The target is a GntR family transcriptional regulator from Acidimicrobiia, and the binder is a nanobody. Residues are numbered sequentially along each chain.

Target sequence: MRIWIDESARVPPYEQLRAQLRLMVSSGRLKPRERLPPIRSMAEELRLAPGTVARAYRELEWAGIVEGRGRAGTFVVDEPPVAFSVVERQLADAAEAFAAEADRLGAGQQAAMLALETAFASRSDPEMEAD

Starting binder sequence: QVQLVETGGGLVQAGGSLRLSCATSGFIFSLNAMGWYRQAPGKERELVASILPGGKTKYADSVKGRFTISRDNAKNTISLEMNSLKPDDTAVYYCNIVAPLPGFGDNWGQGTQVTVSS

This is the structural model for those sequences.
């Protein structure tokens, strides 16, 4: 499982984690009934406070995407939502294609995310959009 | 675009009741988990109730038994019935999609103020 947190970003770390896990479930990379890493293990791997990871997991549970089973851990639900709209489905498909291409090029996730951010920055500049 | 309009707040005495409503548009309401959040002065916005497309609900311990969330998929609305209100429930209340895909849940309404006097 590859999760990337940018602690310098304006988006809070718990929201970044929640969003990436949500996308993995919707795209099928986290399969039904698959167990998420224990909160402490995820927190250690990402260098986040355990409470930050717990908040992300709880919000996913409250959205019906995962379920806690006490000491057994947190699991993807039996019939997870795939995509909630045509736009969400198309965006998930495009993201999977981008990730596959980055893998073929041997790019790391951080390099791929930077390239994507740069692309969006160029499109937000009205003078750059003229192209 | 996602639009969320909260109504129904007001001033009420402790022990009183209020019913909040949220009109939504710009997304497929019937496929999304919806929630009520609240934000008291100086505190972070917190999720206090959620309701799944199929109607299953969850509540924060601080409101369990007193608050009831409901949804009307035909009208694209959710509601929060608040009973036995306490001064600690004083906050601005917001509705939104719970755990949306990135970029789909960052539109917030103005919220509705709930003030509970002792």
């Amino acid at each position: 499982m590859r999760i990337w947190i940018d602690e310098s970003a304006r988006v809070p770390p718990y929201e970044q984690l929640r969003a990436q896990l949500r996308l993995m479930v919707s795209s099928g990379r986290l399969k039904p009934r698959e167990r998420l890493p224990p909160i402490r293990s995820m927190a250690e791997e990402l260098r986040l406070a355990p409470g930050t990871v717990a908040r992300a997991y709880r919000e996913l549970e409250w959205a019906g995407i995962v379920e806690g089973r006490g000491r057994a851990g947190t699991f993807v639900v039996d019939e997870p939502p795939v995509a909630f709209s045509v736009v969400e489905r198309q965006l998930a498909d495009a993201a999977e294609a981008f990730a596959a291409e980055a893998d073929r090029l041997g790019a790391g996730q951080q390099a791929a995310m930077l390239a994507l951010e740069t692309a969006f920055a160029s499109r937000s500049d009205p003078e750059m959009e003229a192209d | 675009q996602v639009q969320l309009v909260e109504t129904g707040g007001g001033l009420v005495q402790a022990g009183g009741s209020l019913r909040l409503s949220c009109a939504t548009s710009g997304f497929i309401f019937s496929l999304n988990a919806m929630g009520w959040y609240r934000q008291a002065p100086g505190k972070e916005r917190e999720l206090v109730a959620s309701i799944l497309p199929g109607g299953k609900t969850k509540y924060a311990d601080s409101v369990k038994g007193r608050f009831t969330i409901s949804r009307d998929n035909a009208k694209n609305t959710i509601s929060l019935e608040m009973n036995s209100l306490k001064p600690d429930d004083t906050a601005v209340y917001y509705c939104n999609i719970v755990a949306p895909l990135p970029g789909f849940g960052d539109n917030w309404g103005q919220g509705t103020q709930v003030t509970v006097s002792s």

Nobody has measured binding here: the structures and the effects described below all come from a structure prediction model.

Begin with K58, in CDR2 of the starting design, where it packs against E61 and W62 of the target. The edit is K58M, which swaps a long charged side chain for a long uncharged one. Can K58M be regarded as beneficial for engagement of the target? No, it is predicted to be inconsequential, and the starting design remains the current lead. M58 still lies against W62 but no longer against E61. Perhaps the greasy contact with W62 makes up for losing a lysine beside an acidic residue.

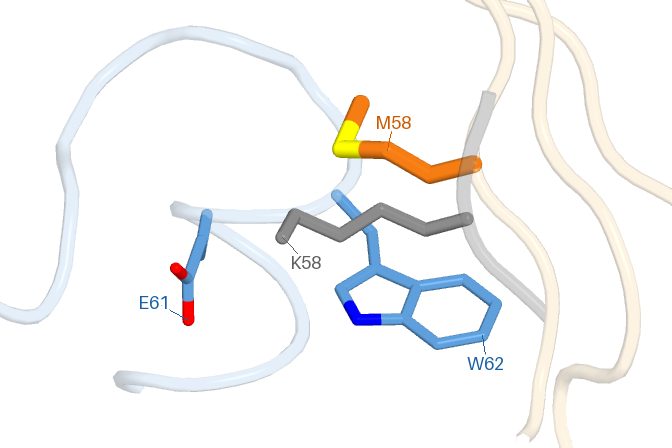
Close-up of K58M with target residues E61 and W62; the old side chain is gray, the new one orange and the target blue. In every panel, a dashed line is a polar contact in that particular model; the description keeps to bonds found in a majority of the models.

The next mutant carries two edits, N32Y in CDR1 and L101P in CDR3. In the current lead, N32 packs on the target's F84, while L101 reaches R22, L23 and E88. Tell me whether N32Y and L101P together leave the binder binding the target better or worse than the current lead. Better, by prediction, so this mutant becomes the current lead. Oddly, the contacts look thinner: Y32 only grazes R22, P101 keeps R22 and E88 but loses L23, and L31 and F104 each give up a contact. The contacts don't explain the gain, and nothing here separates the two edits.

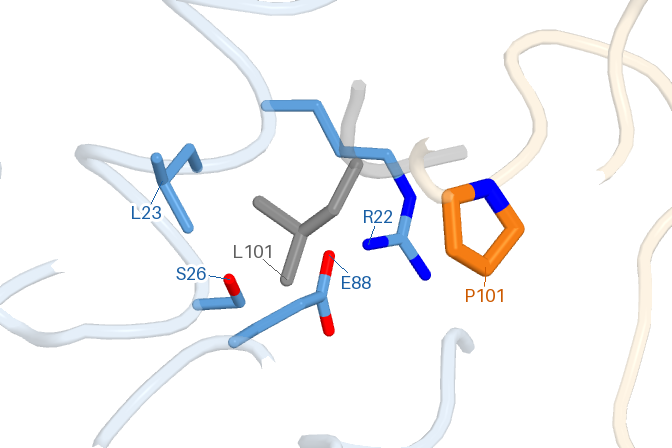
Close-up of L101P with target residues R22, L23, S26 and E88.

Move one step along CDR3 to P102, which in the current lead touches only E88 of the target. The edit is P102F. Is binding to the target preserved in the P102F variant? Preserved and improved, according to the model, and F102 is carried forward. The new side chain packs on A19, Q20, L23 and E88, and the backbone at 102 now hydrogen-bonds to S85 and E88. Y32 also settles on A83. A likely reason is size: the broad, hydrophobic phenylalanine covers more of the target than proline can.

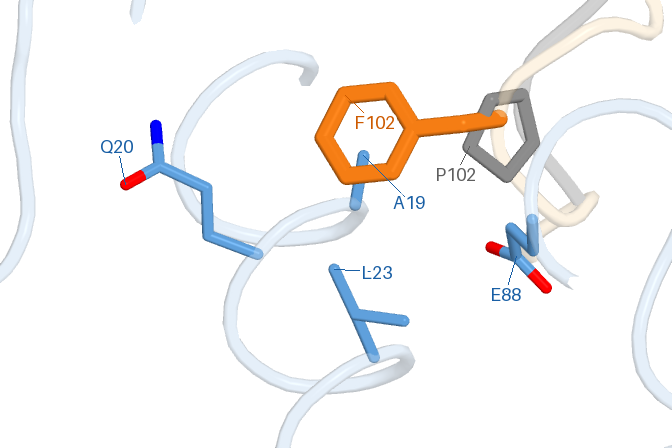
Close-up of P102F with target residues A19, Q20, L23 and E88.

Now three CDR3 edits arrive together: A99Y, F102W and G103F. A99 packs on R18 and L60 and makes a backbone hydrogen bond to R22; F102 has the contacts just described; G103 merely brushes V87. What would you expect if A99Y, F102W and G103F were applied to the binder and then tested against the target? Expect much weaker binding, by prediction; the current lead stays. Y99 reaches R18, E59 and W62 and F103 finds V87, E88 and L91, but W102 has no lasting contact, and the salt bridge between the binder's E44 and the target's R55 disappears. Probably the added bulk shifts the loop, though the three edits can't be told apart.

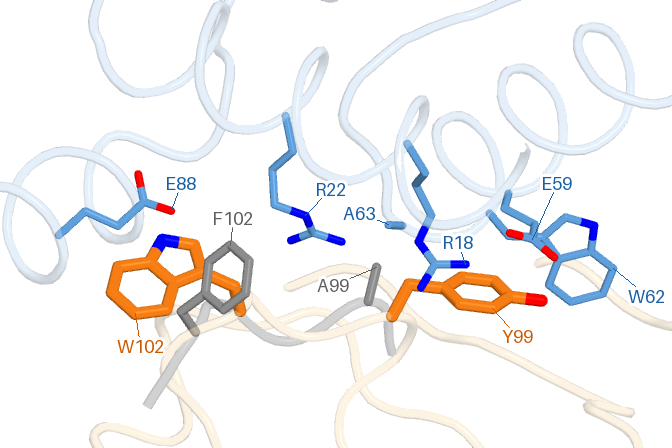
Close-up of A99Y and F102W with target residues R18, R22, E59, W62, A63 and E88, the old binder laid onto the new pose.

Consider S50 in CDR2, whose side chain hydrogen-bonds to the backbone of the target's W62 and also packs on that residue. The mutant joins S50W to A99Q, so A99, beside R18, L60 and R22, changes too. Can S50W with A99Q be regarded as beneficial for engagement of the target? No, it is predicted to be strongly detrimental, and neither edit is kept. The model can't place this mutant reliably on the target, so its new contacts are unreadable. Both replacements are larger than the originals, which may crowd the interface, but the blame can't be divided.

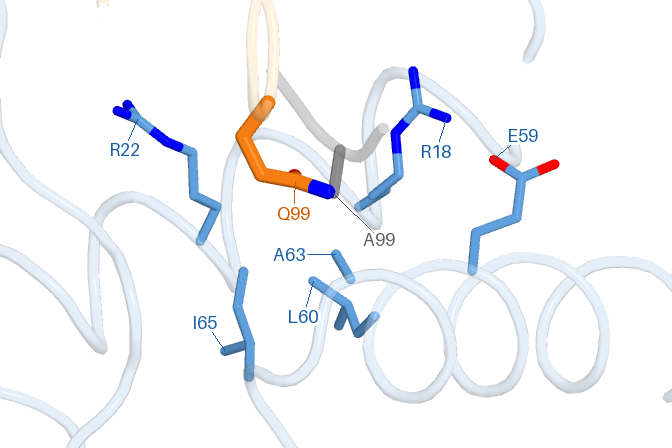
Close-up of A99Q with target residues R18, R22, E59, L60, A63 and I65.

A subtler edit follows: V98L, in CDR3. V98 packs on W62 and A63 of the target, and leucine is only one carbon larger. Tell me whether V98L leaves the binder binding the target better or worse than the current lead. Worse, and by a large predicted margin, so V98 stays. L98 touches the same two residues, yet its surroundings loosen: Y32 leaves A83, K58 leaves E61 and A99 leaves L60. The extra size may nudge neighboring residues out of place.

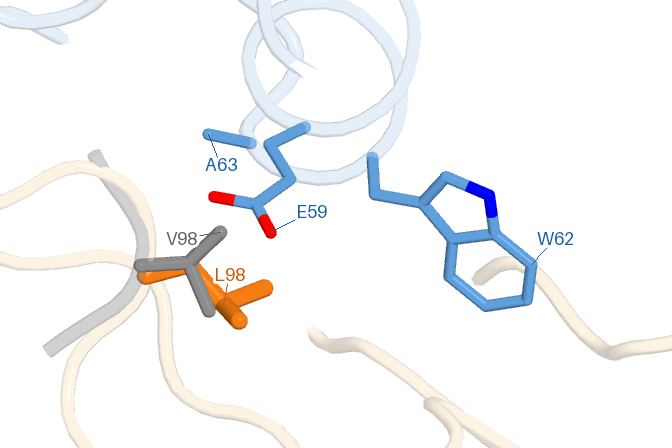
Close-up of V98L with target residues E59, W62 and A63.

Return to A99, this time alone. The edit is A99W, placing the largest natural side chain where a small one packs on R18 and L60. Is binding to the target preserved in the A99W variant? No, it's greatly reduced in the prediction, and the current lead is unchanged. The model offers no trustworthy placement for W99, so there are no contacts to compare. Size is the plausible culprit, since alanine fills little space here.

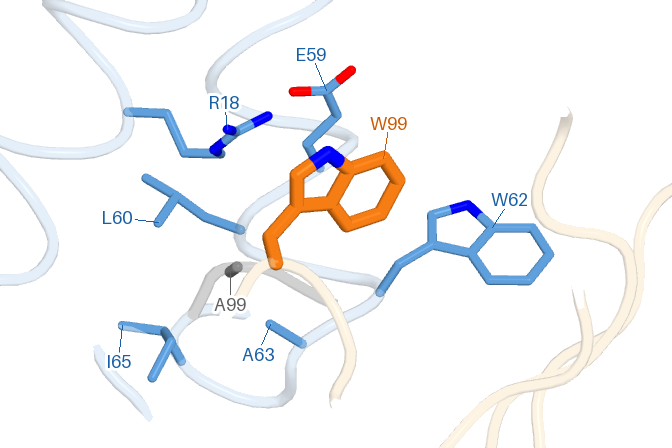
Close-up of A99W with target residues R18, E59, L60, W62, A63 and I65.

Three edits come next: L31F and Y32S in CDR1, and F104L in CDR3. In the current lead, L31 and Y32 both pack on the target's A83, and F104 packs on S85. What would you expect if L31F, Y32S and F104L were applied to the binder and then tested against the target? Expect far weaker binding, by prediction; all three are dropped. F31 just skims A83, while S32 and L104 hold nothing steadily. F102 also loses A19 and Q20. Trading tyrosine for small serine probably removes useful surface, but the edits' shares remain unknown.

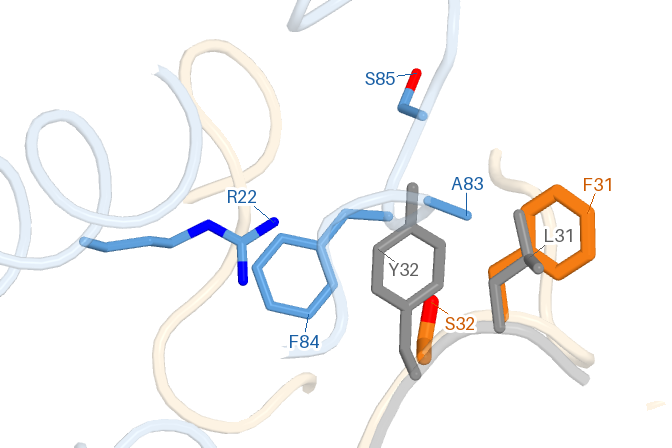
Close-up of L31F and Y32S with target residues R22, A83, F84 and S85.

What if K58M and V98L are combined? K58 packs on E61 and W62, and V98 on W62 and A63. Can K58M with V98L be regarded as beneficial for engagement of the target? No, it is predicted to be detrimental, and the current lead holds. M58 keeps only W62; L98 keeps both of its partners, but A99 again loses L60. That loss also accompanies V98L alone, so the leucine is the likelier problem.

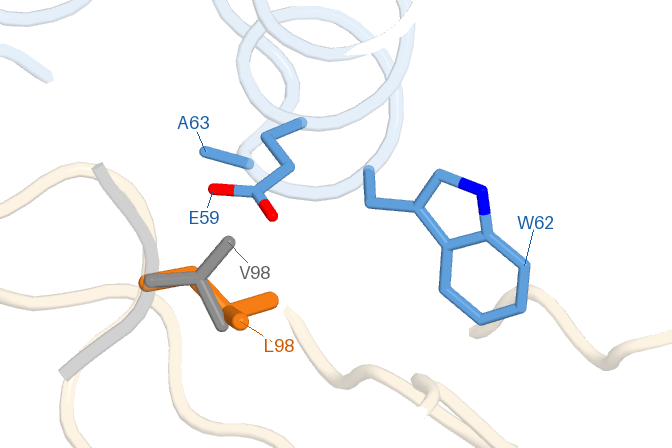
Close-up of V98L with target residues E59, W62 and A63.

P100, in the middle of CDR3, lightly touches R18 and R22 of the target. The edit is P100Y. Tell me whether P100Y leaves the binder binding the target better or worse than the current lead. Worse, the model predicts, so P100 remains. Y100 gets no firm grip, only glancing contact with R18 and A19. Nearby, F102 exchanges A19 for L91, P101 exchanges S85 for L23, and Y32 loses A83. With gains as well as losses, the contacts don't settle why.

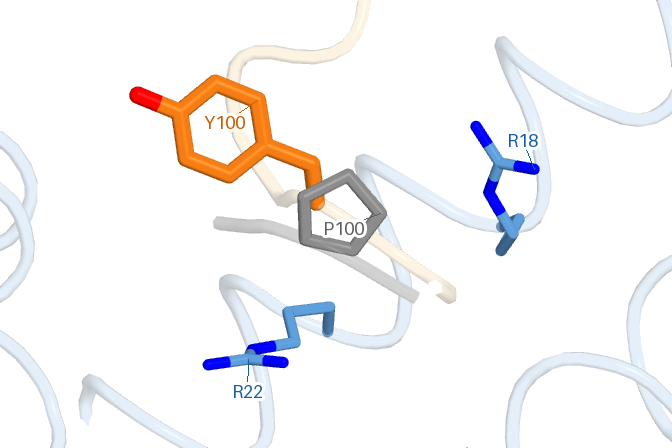
Close-up of P100Y with target residues R18 and R22.

Another triple mutant has S50N in CDR2 plus P100L and P101A in CDR3. S50 bonds to the W62 backbone and packs on W62, P100 skims R18 and R22, and P101 packs on R22 and S85. Is binding to the target preserved in the S50N, P100L, P101A variant? No, it's reduced severely in the prediction, and none of the edits is adopted. The predicted placement is too uncertain to show what replaces the old contacts. Losing two prolines may leave the loop more flexible, but no single edit can be blamed.

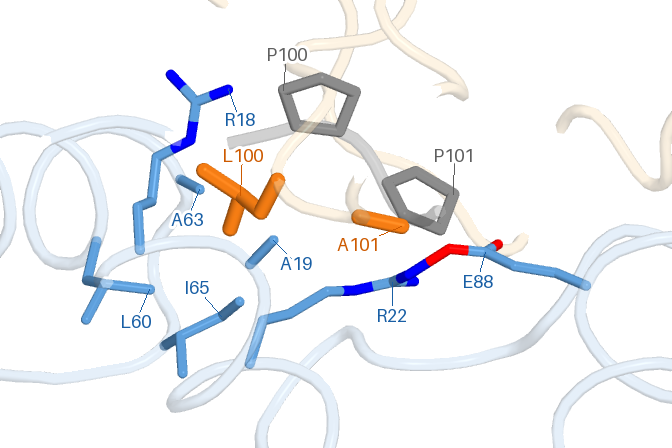
Close-up of P101A and P100L with target residues R18, A19, R22, L60, A63, I65 and E88.

The next set is conservative on paper: L31I, F102Y and F104L. L31 packs on A83, F104 on S85, and F102 on A19, Q20, L23 and E88, with its backbone bonded to S85 and E88. What would you expect if L31I, F102Y and F104L were applied to the binder and then tested against the target? Expect weaker binding, by prediction, and no change of lead. I31 keeps A83, but Y102 and L104 have no stable contact with the target. Tyrosine's added hydroxyl may suit the hydrophobic part of this site poorly, although the edits aren't separated.

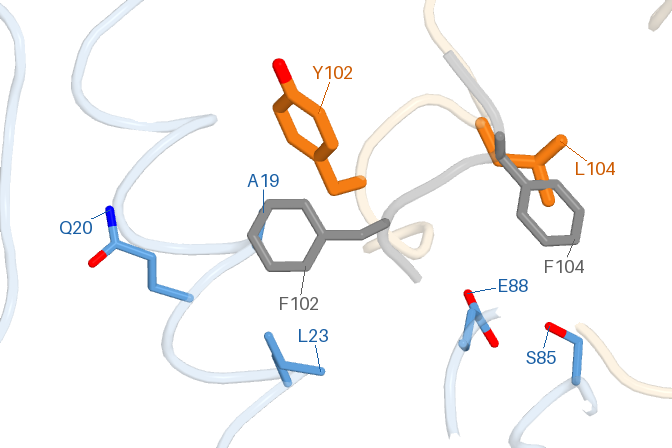
Close-up of F102Y and F104L with target residues A19, Q20, L23, S85 and E88.

L52, in CDR2, packs on A63 and G64. The edit is L52V, a slightly shorter hydrophobic side chain. Can L52V be regarded as beneficial for engagement of the target? No, it is predicted to be inconsequential, and L52 stays. V52 rests only lightly on W62, A63 and G64. The shared hydrophobic character probably keeps the change mild.

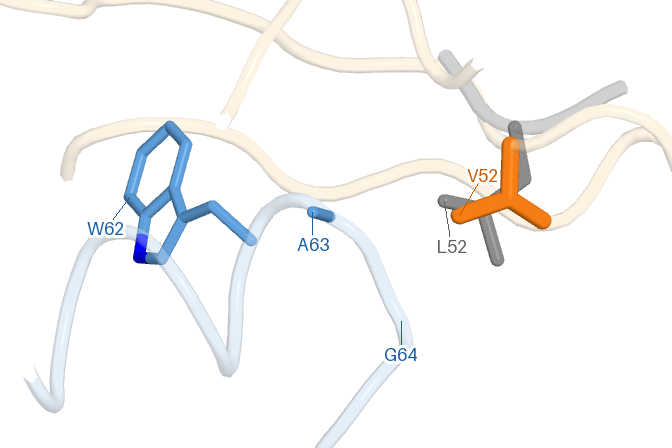
Close-up of L52V with target residues W62, A63 and G64.

Now take S30K in CDR1, K58M in CDR2 and F104L in CDR3 together. S30 has no steady contact with the target, K58 packs on E61 and W62, and F104 packs on S85. Tell me whether S30K, K58M and F104L leave the binder binding the target better or worse than the current lead. Better, by prediction, and all three edits enter the current lead. K30 still touches nothing steadily, while M58 and L104 keep the contacts of the residues they replace. Y32 gives up A83, but its side chain now hydrogen-bonds to the backbone of F84. That polar contact may help; which edit brings it about is unresolved.

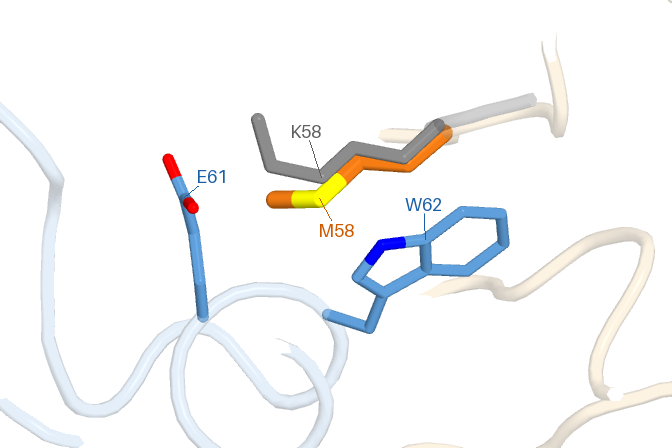
Close-up of K58M with target residues E61 and W62.

S50M and F102N form the next mutant. S50 still bonds to the W62 backbone, and F102 still spans A19, Q20, L23 and E88. Is binding to the target preserved in the S50M, F102N variant? No, it's sharply reduced in the prediction, and the current lead stands. The model gives no dependable arrangement of the complex. Methionine can't replace serine's hydroxyl, and asparagine is smaller and more polar than phenylalanine, so either edit could contribute.

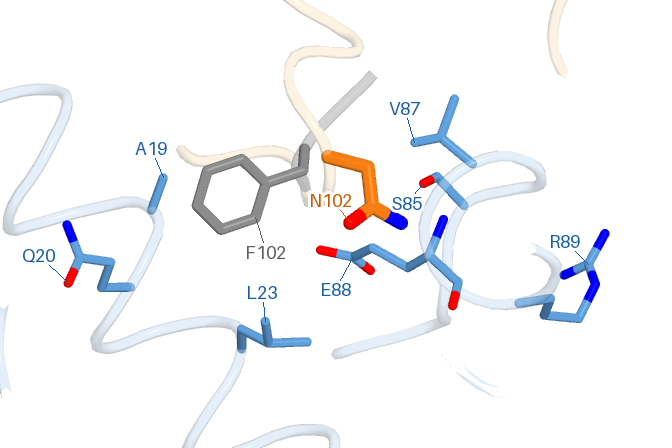
Close-up of F102N with target residues A19, Q20, L23, S85, V87, E88 and R89, the variant laid onto the earlier design's pose.

Finally, pair L31F in CDR1 with P100F in CDR3. L31 packs on A83, and P100 brushes R18 and R22. What would you expect if L31F and P100F were applied to the binder and then tested against the target? Expect much weaker binding, by prediction; both edits are discarded. F31 only skims A83 and S85, F100 only R18. Y32 loses its bond to F84, and F102 trades A19 for L91. Two bulkier side chains may disturb their neighbors, but their effects can't be separated.

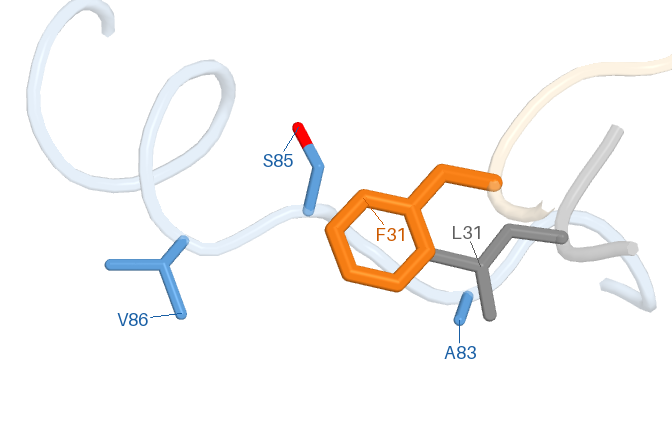
Close-up of L31F with target residues A83, S85 and V86.

The best design overall is therefore the one that gained S30K, K58M and F104L on top of N32Y, L101P and P102F. It is predicted to bind far better than the starting design.

Final binder sequence: QVQLVETGGGLVQAGGSLRLSCATSGFIFKLYAMGWYRQAPGKERELVASILPGGKTMYADSVKGRFTISRDNAKNTISLEMNSLKPDDTAVYYCNIVAPPFGLGDNWGQGTQVTVSS

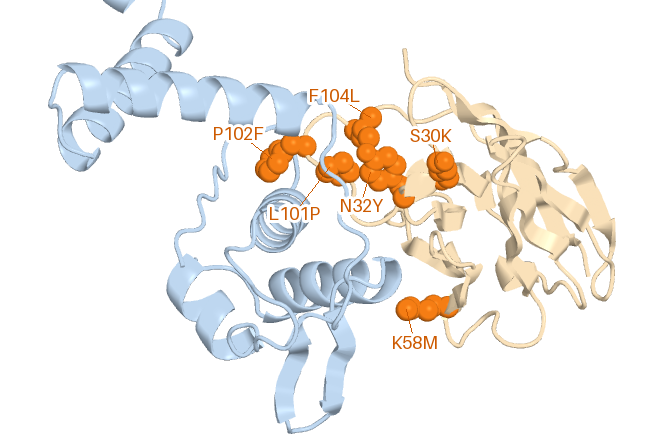
The whole final complex, with the target pale blue, the binder pale orange, and the side chains that differ from the start shown as orange spheres.

What does this target want from a binder? The predictions favor a compact, mostly hydrophobic surface around W62 and A63, with V98 kept as valine, since leucine does worse both alone and alongside K58M. Position 99 favors small alanine: tryptophan alone fares far worse, and tyrosine and glutamine fail in company. Position 102 favors phenylalanine, the clearest single gain; tryptophan, tyrosine and asparagine appear only in losing groups. Keep S50 for its bond to W62, though its replacements were never tried alone. Keep P100, where tyrosine alone does worse, and, more tentatively, L31 and P101. Positions 52 and 58 are more forgiving: valine at 52 and methionine at 58 each change little alone. Y32 and L104 belong to the best design, but their separate worth is unproven, and L104 also appears in losing groups. Above all, avoid adding bulk to the tightly packed CDR3, and don't count contacts as proof of strength: L98 keeps its own and still loses.